Designing a minibinder against a Rhipicephalus salivary lipocalin

The target is a putative group II salivary lipocalin from Rhipicephalus ticks, or possibly one domain of it: MAHVYLVLALATASQLSLTTAQEPSDVPDSFKTFENFRFAVPVFSSDKNAAFECMTSKRAWIKPAEKKGEYIWTLQGHHNTPKQTVSIYVYGGSSPDTFRFAVDSRDAPLQDAKVFFTDYEYCTVIDMAYDGHQCVLWSQAATKDSVPQKCVDIFNEKCGEGTQLYSKVLCSEDETADWR

The starting design is a 69-residue minibinder: EELKLDKDEKKIYKDLHRAMRDAFNTGDFEKFRKGLTPDMKKVMQGPKAPIFMKQEIGPLLHSKGLSLQ

The two are predicted to dock like this:
């Protein structure tokens, strides 16, 4: 009888120690990122052609429970690229920090993407297998002129050398306005 | 101090920013030198050049592991 109480006491103490949070605090969540970024502009990319210069990304819709959504990219037609809008349909990946996407049609081949970093507020660093390889630092459109240095440093760590896609001199306010 | 440009100046500095970015991306500084217009050469020697380099080119260089001196 005394040994039974001792075992129960040890079991309850062990169970209390097991209630600590187990979730990785550093693992980016792609759909939580999408919920927090309605309007974004790319600041730097790994793409030396600067095809995304002064483009904007707008969240058209999101269904977080279903892990589905759509972003509309407005490409400005710089560097021998067409001026156009592009639909990016996003879907959940195999882990919270991954997602898949289809270009222009929901039936297009799915391509892989990974969120290297997000602060859910100012910036996110996303690697997309778009047109080869696009590792991009995205900023909230509203704060694109005051991107935290931490964001730029993480971009360089994860993506390497960058090509600047946005600045006050490169881009007109009409090109990168947050909903006008 | 903040770089303040009128419409005509902004076009010249925009073209200059793009030309510098392309030169650092390709390593082809001969193309950059040959592509400089008279207006670009003038603003490079003008009073706004230091602010332009710090505000617009400094971040581009930093993303490549370089810095202004």
């Amino acid at each position: 009888m005394a040994h039974v109480y001792l075992v129960l006491a040890l079991a309850t103490a062990s169970q209390l120690s097991l209630t600590t949070a187990q979730e990785p605090s550093d693992v980016p969540d792609s759909f939580k990122t999408f919920e927090n970024f309605r309007f974004a502009v790319p600041v730097f990319s790994s793409d030396k052609n600067a095809a995304f210069e002064c483009m904007t990304s707008k969240r058209a819709w999101i269904k977080p429970a279903e892990k589905k959504g759509e972003y509309i990219w407005t490409l400005q037609g710089h560097h021998n690229t067409p001026k156009q809008t592009v639909s990016i349909y996003v879907y959940g990946g195999s882990s919270p920090d991954t997602f898949r996407f289809a270009v222009d049609s929901r039936d297009a081949p799915l391509q892989d993407a990974k969120v290297f970093f997000t602060d859910y507020e100012y910036c996110t660093v996303i690697d997309m297998a778009y047109d080869g390889h696009q590792c991009v630092l995205w900023s909230q459109a509203a704060t694109k002129d005051s991107v935290p240095q931490k964001c730029v440093d993480i971009f360089n760590e994860k993506c390497g050398e960058g090509t600047q896609l946005y600045s006050k001199v490169l881009c007109s306010e009409d090109e990168t306005a947050d909903w006008r | 101090e903040e770089l303040k440009l009128d419409k005509d100046e902004k076009k010249i500095y925009k073209d200059l920013h793009r030309a510098m970015r392309d030169a650092f991306n390709t390593g082809d500084f001969e193309k950059f030198r040959k592509g400089l217009t008279p207006d670009m050469k003038k603003v490079m020697q003008g009073p706004k050049a230091p602010i332009f380099m710090k505000q617009e080119i400094g971040p581009l260089l930093h993303s490549k592991g370089l810095s202004l001196q």

The site on the target consists mostly of loops, including Lys48, Glu53, His78, His79 and the stretch from Gly160 to Ser172. A strand contributes Phe44, and helical residues include Gln149, Asp153, Phe155 and Asn156. The binder meets this surface mainly through its helices 1 and 4.

Each trial makes one mutation in the running best binder. All structures and changes in binding described here are predictions, not measurements.

1. What does Ser63→Val do in helix 4, where serine rests against target Phe44 and Gly162 and hydrogen-bonds to the Gly162 backbone? Predicted binding is improved, and Val63 is carried forward. The side-chain hydrogen bond goes, but the main-chain bonds to target Asn156 and Gly162 remain, and valine adds packing against Asn156. Filling this space probably matters more than offering a hydroxyl.

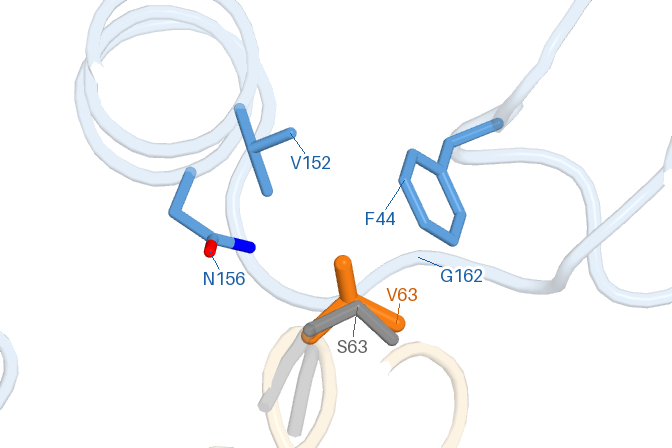
Ser63→Val with the old binder laid onto the new pose, showing the old side chain in gray, the new in orange, and target Phe44, Val152, Asn156 and Gly162 in blue. Dashes in these pictures mark polar contacts in a single prediction; the text goes by what most predictions agree on, which may be fewer bonds.

2. Lys14 in helix 1 lies against target Leu170, so what follows from Lys14→Pro? The variant greatly underperforms in silico. Proline touches target Val169 instead, and binder Lys10 loses its contacts with target Lys168, Val169 and Cys171. Proline has no amide hydrogen to donate within a helix, so it may distort this segment and displace Lys10.

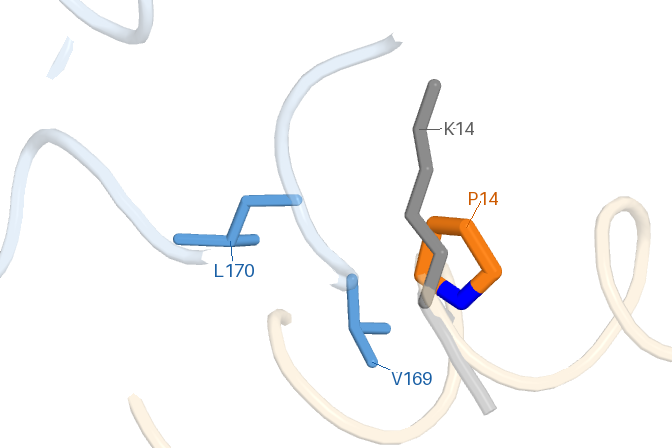
Lys14→Pro beside target Val169 and Leu170.

3. How does Arg21→Phe fare, replacing a helix 1 residue that forms a salt bridge with target Glu53 and hydrogen-bonds to His79 and the Gln164 backbone? It is expected to reduce affinity sharply. The model cannot place this variant reliably, so its contacts are unknown. A phenyl ring offers neither charge nor hydrogen-bond donors, which likely explains the loss.

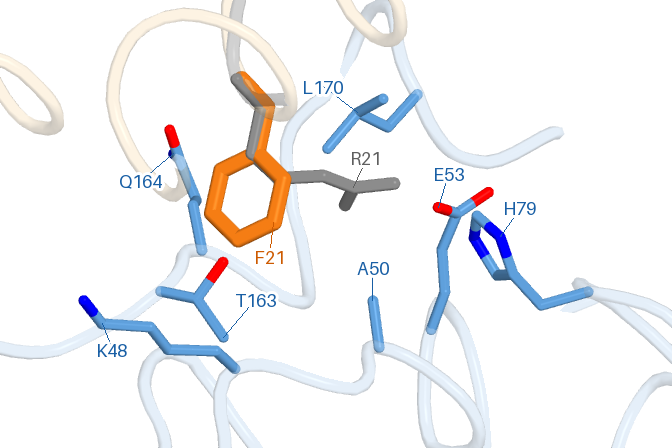
Arg21→Phe laid onto the earlier design's pose, near target Glu53, His79, Thr163 and Gln164.

4. What about Lys14→Arg, at the lysine that leans on target Leu170? This variant outperforms the running best in silico, and Arg14 joins Val63. Arginine lies along target Val169 and Leu170 and hydrogen-bonds to their backbone. Its broad guanidinium group probably reaches carbonyls that lysine misses, while preserving the positive charge.

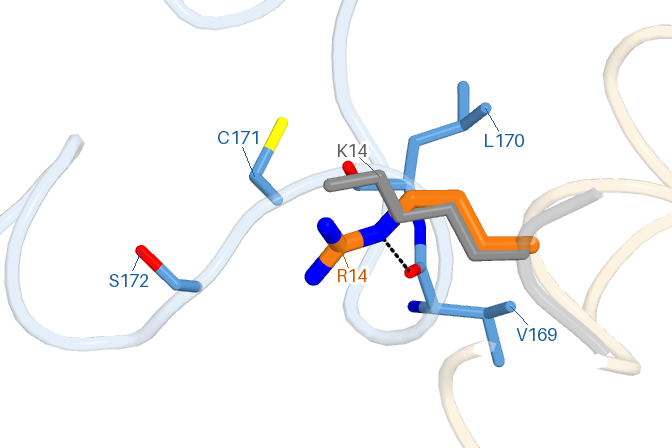
Lys14→Arg with target Val169, Leu170, Cys171 and Ser172.

5. Arg18 in helix 1 forms a salt bridge with target Glu53, so what does Arg18→Gln bring? Predicted binding is greatly reduced. Glutamine still hydrogen-bonds to Glu53, but the charge pairing is gone, and binder Val63 loses its packing against target Asn156. A neutral hydrogen bond appears to be a poor substitute beside this carboxylate.

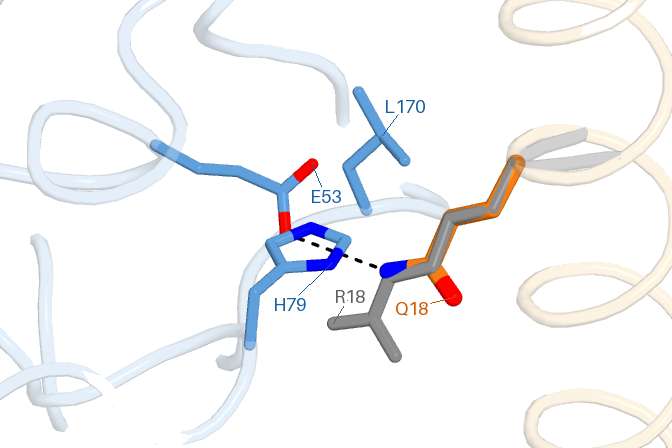
Arg18→Gln near target Glu53, His79 and Leu170, with the old binder laid onto the new pose.

6. What happens with Lys10→Leu in helix 1, where lysine touches target Val169 and hydrogen-bonds to the backbone of Lys168 and Cys171? The mutation is expected to reduce affinity. Leucine keeps the Val169 contact but cannot make those hydrogen bonds, suggesting that lysine's amino group helps hold this target loop.

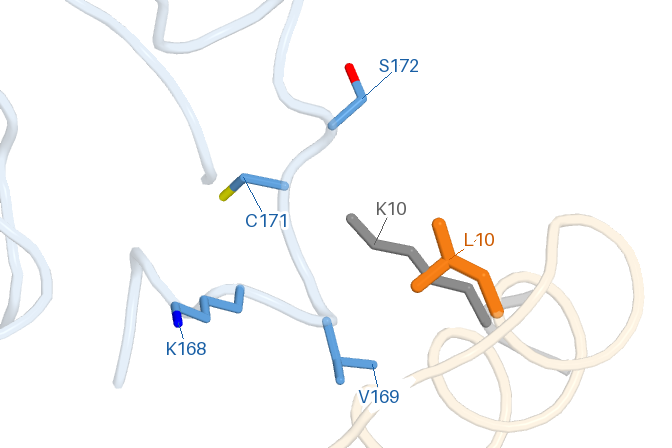
Lys10→Leu beside target Lys168, Val169 and Cys171.

7. Val63 now nestles among target Phe44, Phe155, Asn156 and Gly162, so how does Val63→Thr compare? Predicted binding is essentially unchanged, and valine stays. Threonine packs only against Phe44 but gains a side-chain hydrogen bond to the Gly162 backbone, while binder Lys64 forms a salt bridge with target Glu161. The polar gains may offset the lost packing, and the branched shape shared with valine may suit the site.

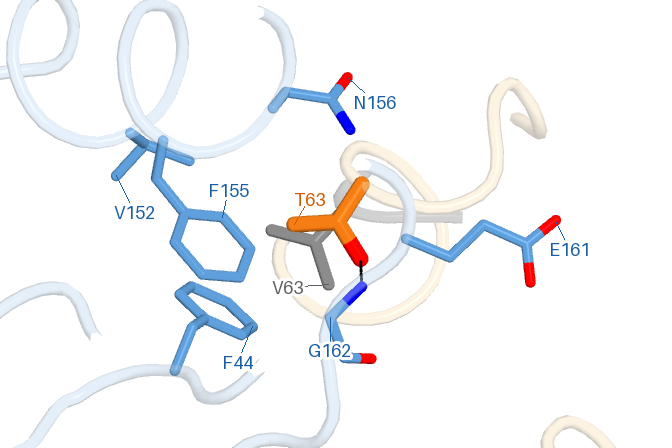
Val63→Thr among target Phe44, Phe155, Asn156, Glu161 and Gly162.

8. What if Arg18→Leu puts a nonpolar side chain where arginine pairs with target Glu53? The design underperforms in silico by a wide margin. Leucine settles against target Leu170, and binder Arg14 takes up a salt bridge with Glu53. Neither contact seems to compensate for losing the charge at position 18.

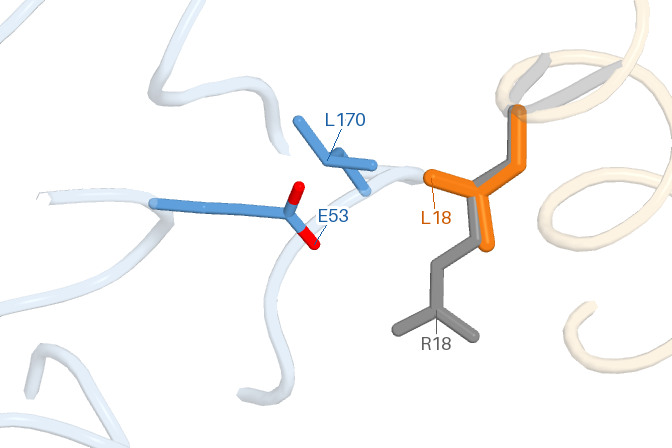
Arg18→Leu near target Glu53 and Leu170, with the old binder superimposed on the new pose.

9. Leu60 in helix 4 only grazes target Gln164, so what comes of Leu60→Tyr? Predicted binding is strongly reduced. Tyrosine reaches target Thr163, but binder Val63 loses its packing against target Asn156, and binder Lys64 loses its hydrogen bond to target Gly162. The rigid ring may be too bulky to fit without shifting its neighbours.

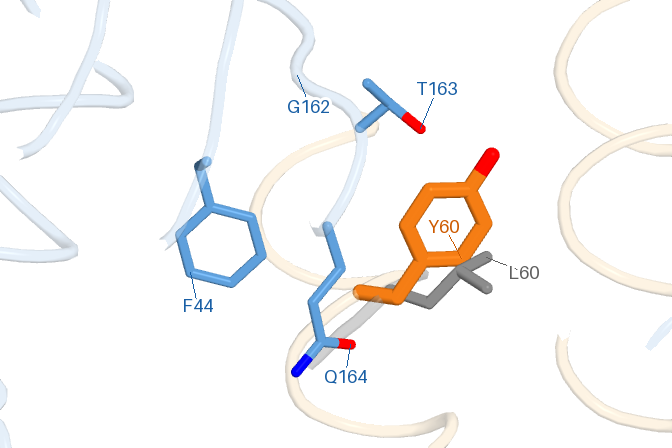
Leu60→Tyr near target Phe44, Gly162, Thr163 and Gln164, with the old binder laid onto the new pose.

10. What is the effect of Leu5→Lys, at a binder loop residue that just brushes target Val169? The variant underperforms in silico. Lysine finds no lasting partner on the target, and the salt bridge from binder Glu2 to target Lys168 disappears. Leucine may help position the binder's N-terminal loop, although its own slight contact explains little.

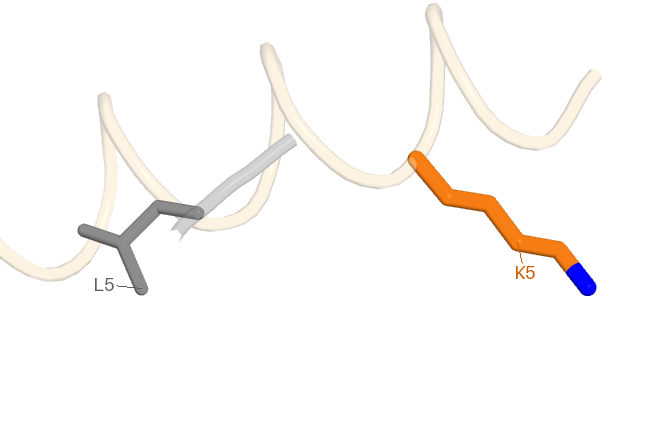
Leu5→Lys with the old binder laid onto the new pose and no target residue close enough to draw.

11. Asn25 in helix 1 touches target Lys48, bonds to it through the binder backbone and hydrogen-bonds to Thr163, so how does Asn25→Gln do? It is expected to reduce affinity substantially. Glutamine still touches Lys48 and now bonds to that residue's backbone, but the Thr163 bond is lost. The extra methylene probably carries the amide out of register.

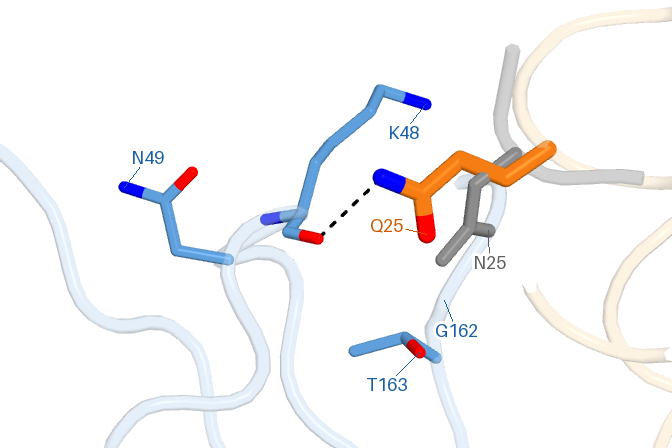
Asn25→Gln with target Lys48, Asn49, Gly162 and Thr163.

12. What does His17→Asn change in helix 1, where histidine hydrogen-bonds to target Gln164 and rests on Leu170? Predicted binding is much reduced. Asparagine makes only glancing contact with target Gln164, Ser167, Val169 and Leu170. It is likely too small to supply the reach and packing surface of the imidazole ring.

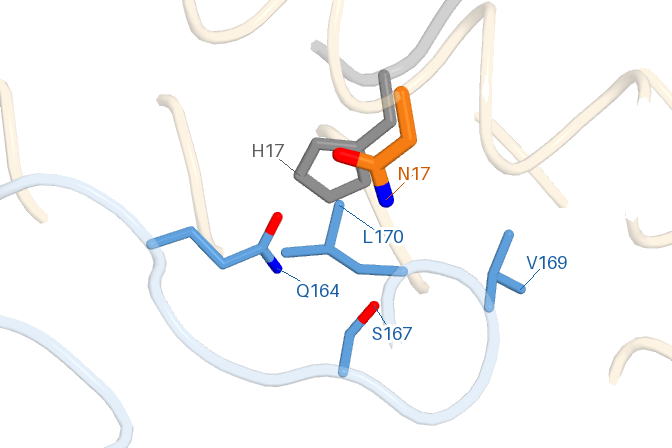
His17→Asn among target Gln164, Ser167, Val169 and Leu170.

13. Glu56 in helix 4 lies against target Val169 and hydrogen-bonds to its backbone and to Ser167, so what follows from Glu56→Ala? The variant heavily underperforms in silico. Alanine still touches Val169 and its backbone bonds to target Gln164, but the carboxylate's bonds vanish, and binder Val63 loses its hold on target Gly162. Glutamate seems to keep helix 4 seated along the loop.

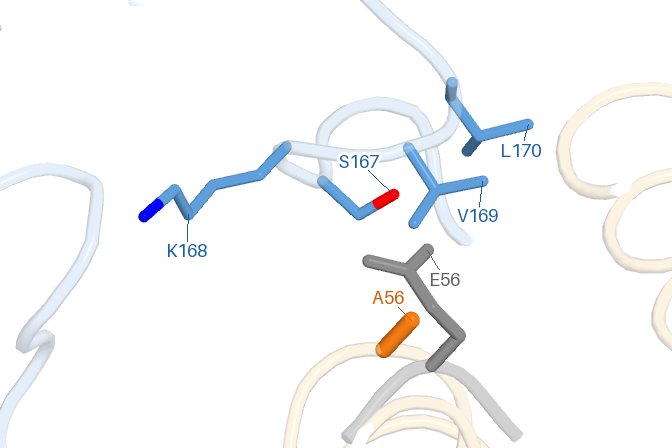
Glu56→Ala beside target Ser167, Lys168, Val169 and Leu170.

14. How does Arg18→His fare in place of the arginine paired with target Glu53? A large reduction in affinity is expected. Histidine hydrogen-bonds to Glu53 and touches it along with target His79 and Leu170. It is shorter than arginine and mostly uncharged at neutral pH, so, as with glutamine and leucine, the missing salt bridge is the likely cause.

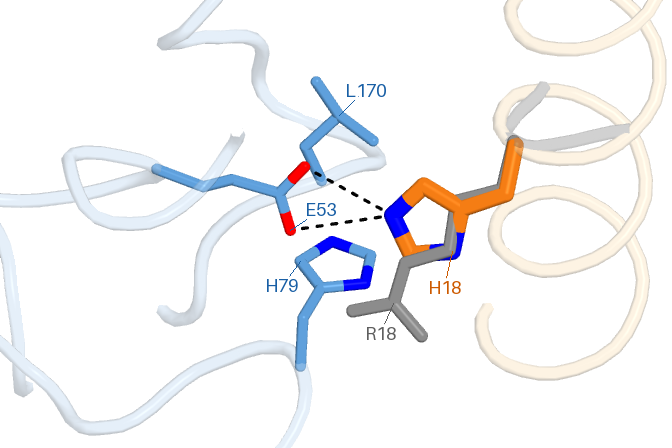
Arg18→His near target Glu53, His79 and Leu170, with the old binder overlaid on the new pose.

15. What does Leu5→His do at the loop position that skims target Val169? Predicted binding is severely reduced. Histidine makes no consistent target contact, and binder Glu2 and His17 lose their bonds to target Lys168 and Gln164, respectively. Lysine at this position brings those losses too, which suggests a structural role for leucine, but the contacts do not explain why histidine costs more.

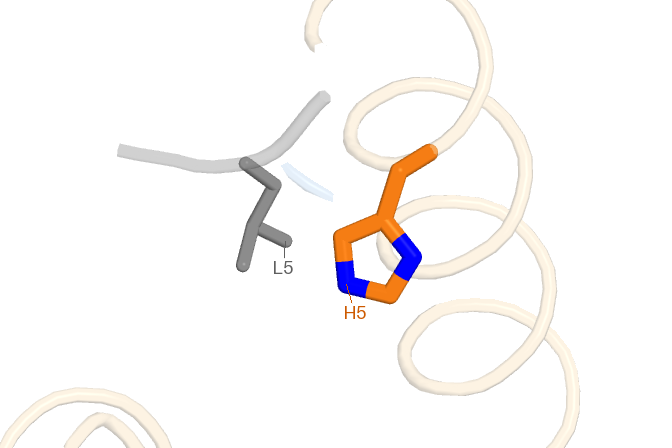
Leu5→His with the old binder superimposed on the new pose and no target residue near enough to show.

16. Arg14 lies along target Val169 and Leu170 and bonds to their backbone, so what happens with Arg14→Asn? It greatly underperforms the running best in silico. No dependable bound arrangement emerges, so there are no new contacts to interpret. Asparagine may be too short to reach the loop and, like proline, is less suited to a helix than lysine or arginine.

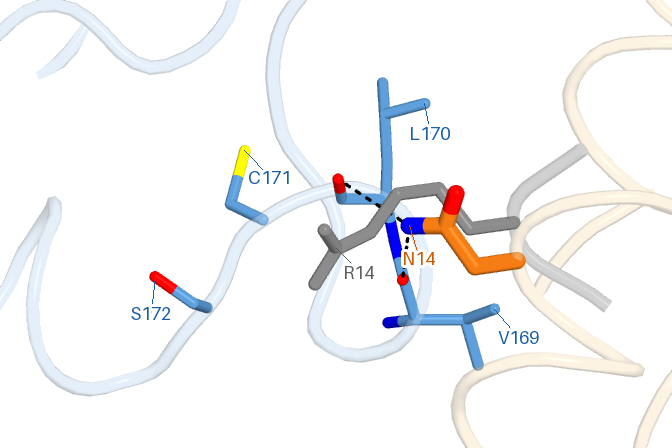
Arg14→Asn with target Val169, Leu170, Cys171 and Ser172.

17. What comes of Leu60→Met, where leucine scarcely reaches target Gln164? The mutation is expected to enhance affinity, and Met60 enters the running best. Methionine now packs against Gln164, with no contacts lost elsewhere. Its flexible, unbranched chain probably adapts to a space that accommodates tyrosine poorly.

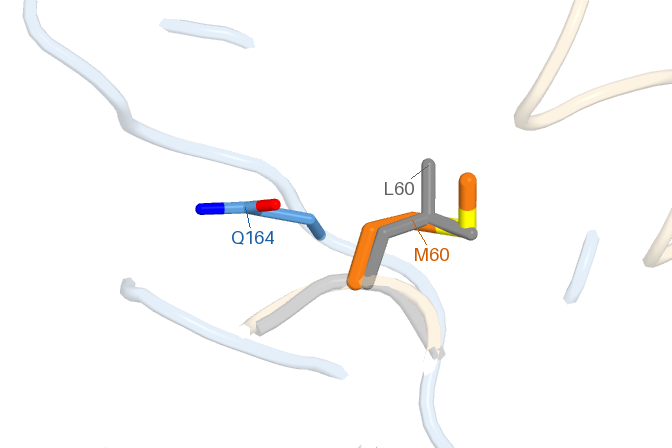
Leu60→Met beside target Gln164.

18. Arg21 pairs with target Glu53, touches Thr163 and hydrogen-bonds to His79 and the Gln164 backbone, so how does Arg21→Lys compare? Predicted binding is sharply reduced. Lysine keeps the salt bridge and the Gln164 bond but loses His79 and Thr163. Together with the phenylalanine result, this suggests that the position needs the spread of donors in a guanidinium group as well as its charge.

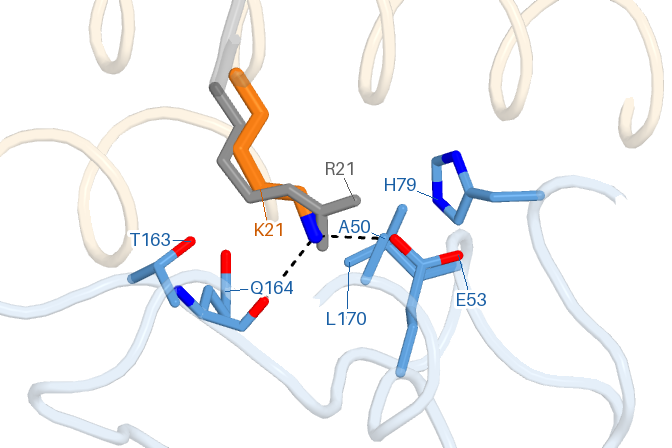
Arg21→Lys among target Glu53, His79, Thr163 and Gln164.

The best design overall carries Lys14→Arg/Leu60→Met/Ser63→Val. Its predicted binding is greatly improved over that of the starting design, and its interface is modelled with confidence.

Its sequence is: EELKLDKDEKKIYRDLHRAMRDAFNTGDFEKFRKGLTPDMKKVMQGPKAPIFMKQEIGPMLHVKGLSLQ

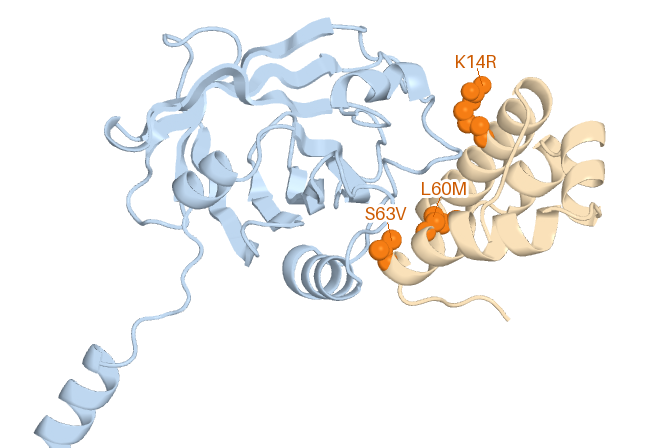
The final complex, with the target in pale blue, the binder in pale orange and the side chains that differ from the start as orange spheres.

Along binder helix 1, the predictions favor polar side chains of well-matched length. Arg18 and Arg21 supply positive charge to target Glu53, and Arg21 also reaches target His79, Thr163 and Gln164. Binder Lys10 bonds to the backbone of target Lys168 and Cys171, while binder His17 spans target Gln164 and Leu170. Binder Arg14 covers target Val169 and Leu170, although its hydrogen bonds to their backbone are absent from the final model. At position 25, the short amide of asparagine suits target Thr163.

Along binder helix 4, they favor a carboxylate at position 56 for target Ser167 and the Val169 backbone, and a flexible nonpolar methionine at 60 against target Gln164. Position 63, next to target Phe44, suits a small branched residue, with valine and threonine about equal.

The predictions argue against removing the charge at binder positions 10, 18 or 56, placing proline or asparagine at 14, shrinking 17 or putting a bulky tyrosine ring at 60. They also disfavor the seemingly conservative Arg21→Lys and Asn25→Gln, and polar replacements for binder Leu5, which appears to matter despite hardly meeting the target.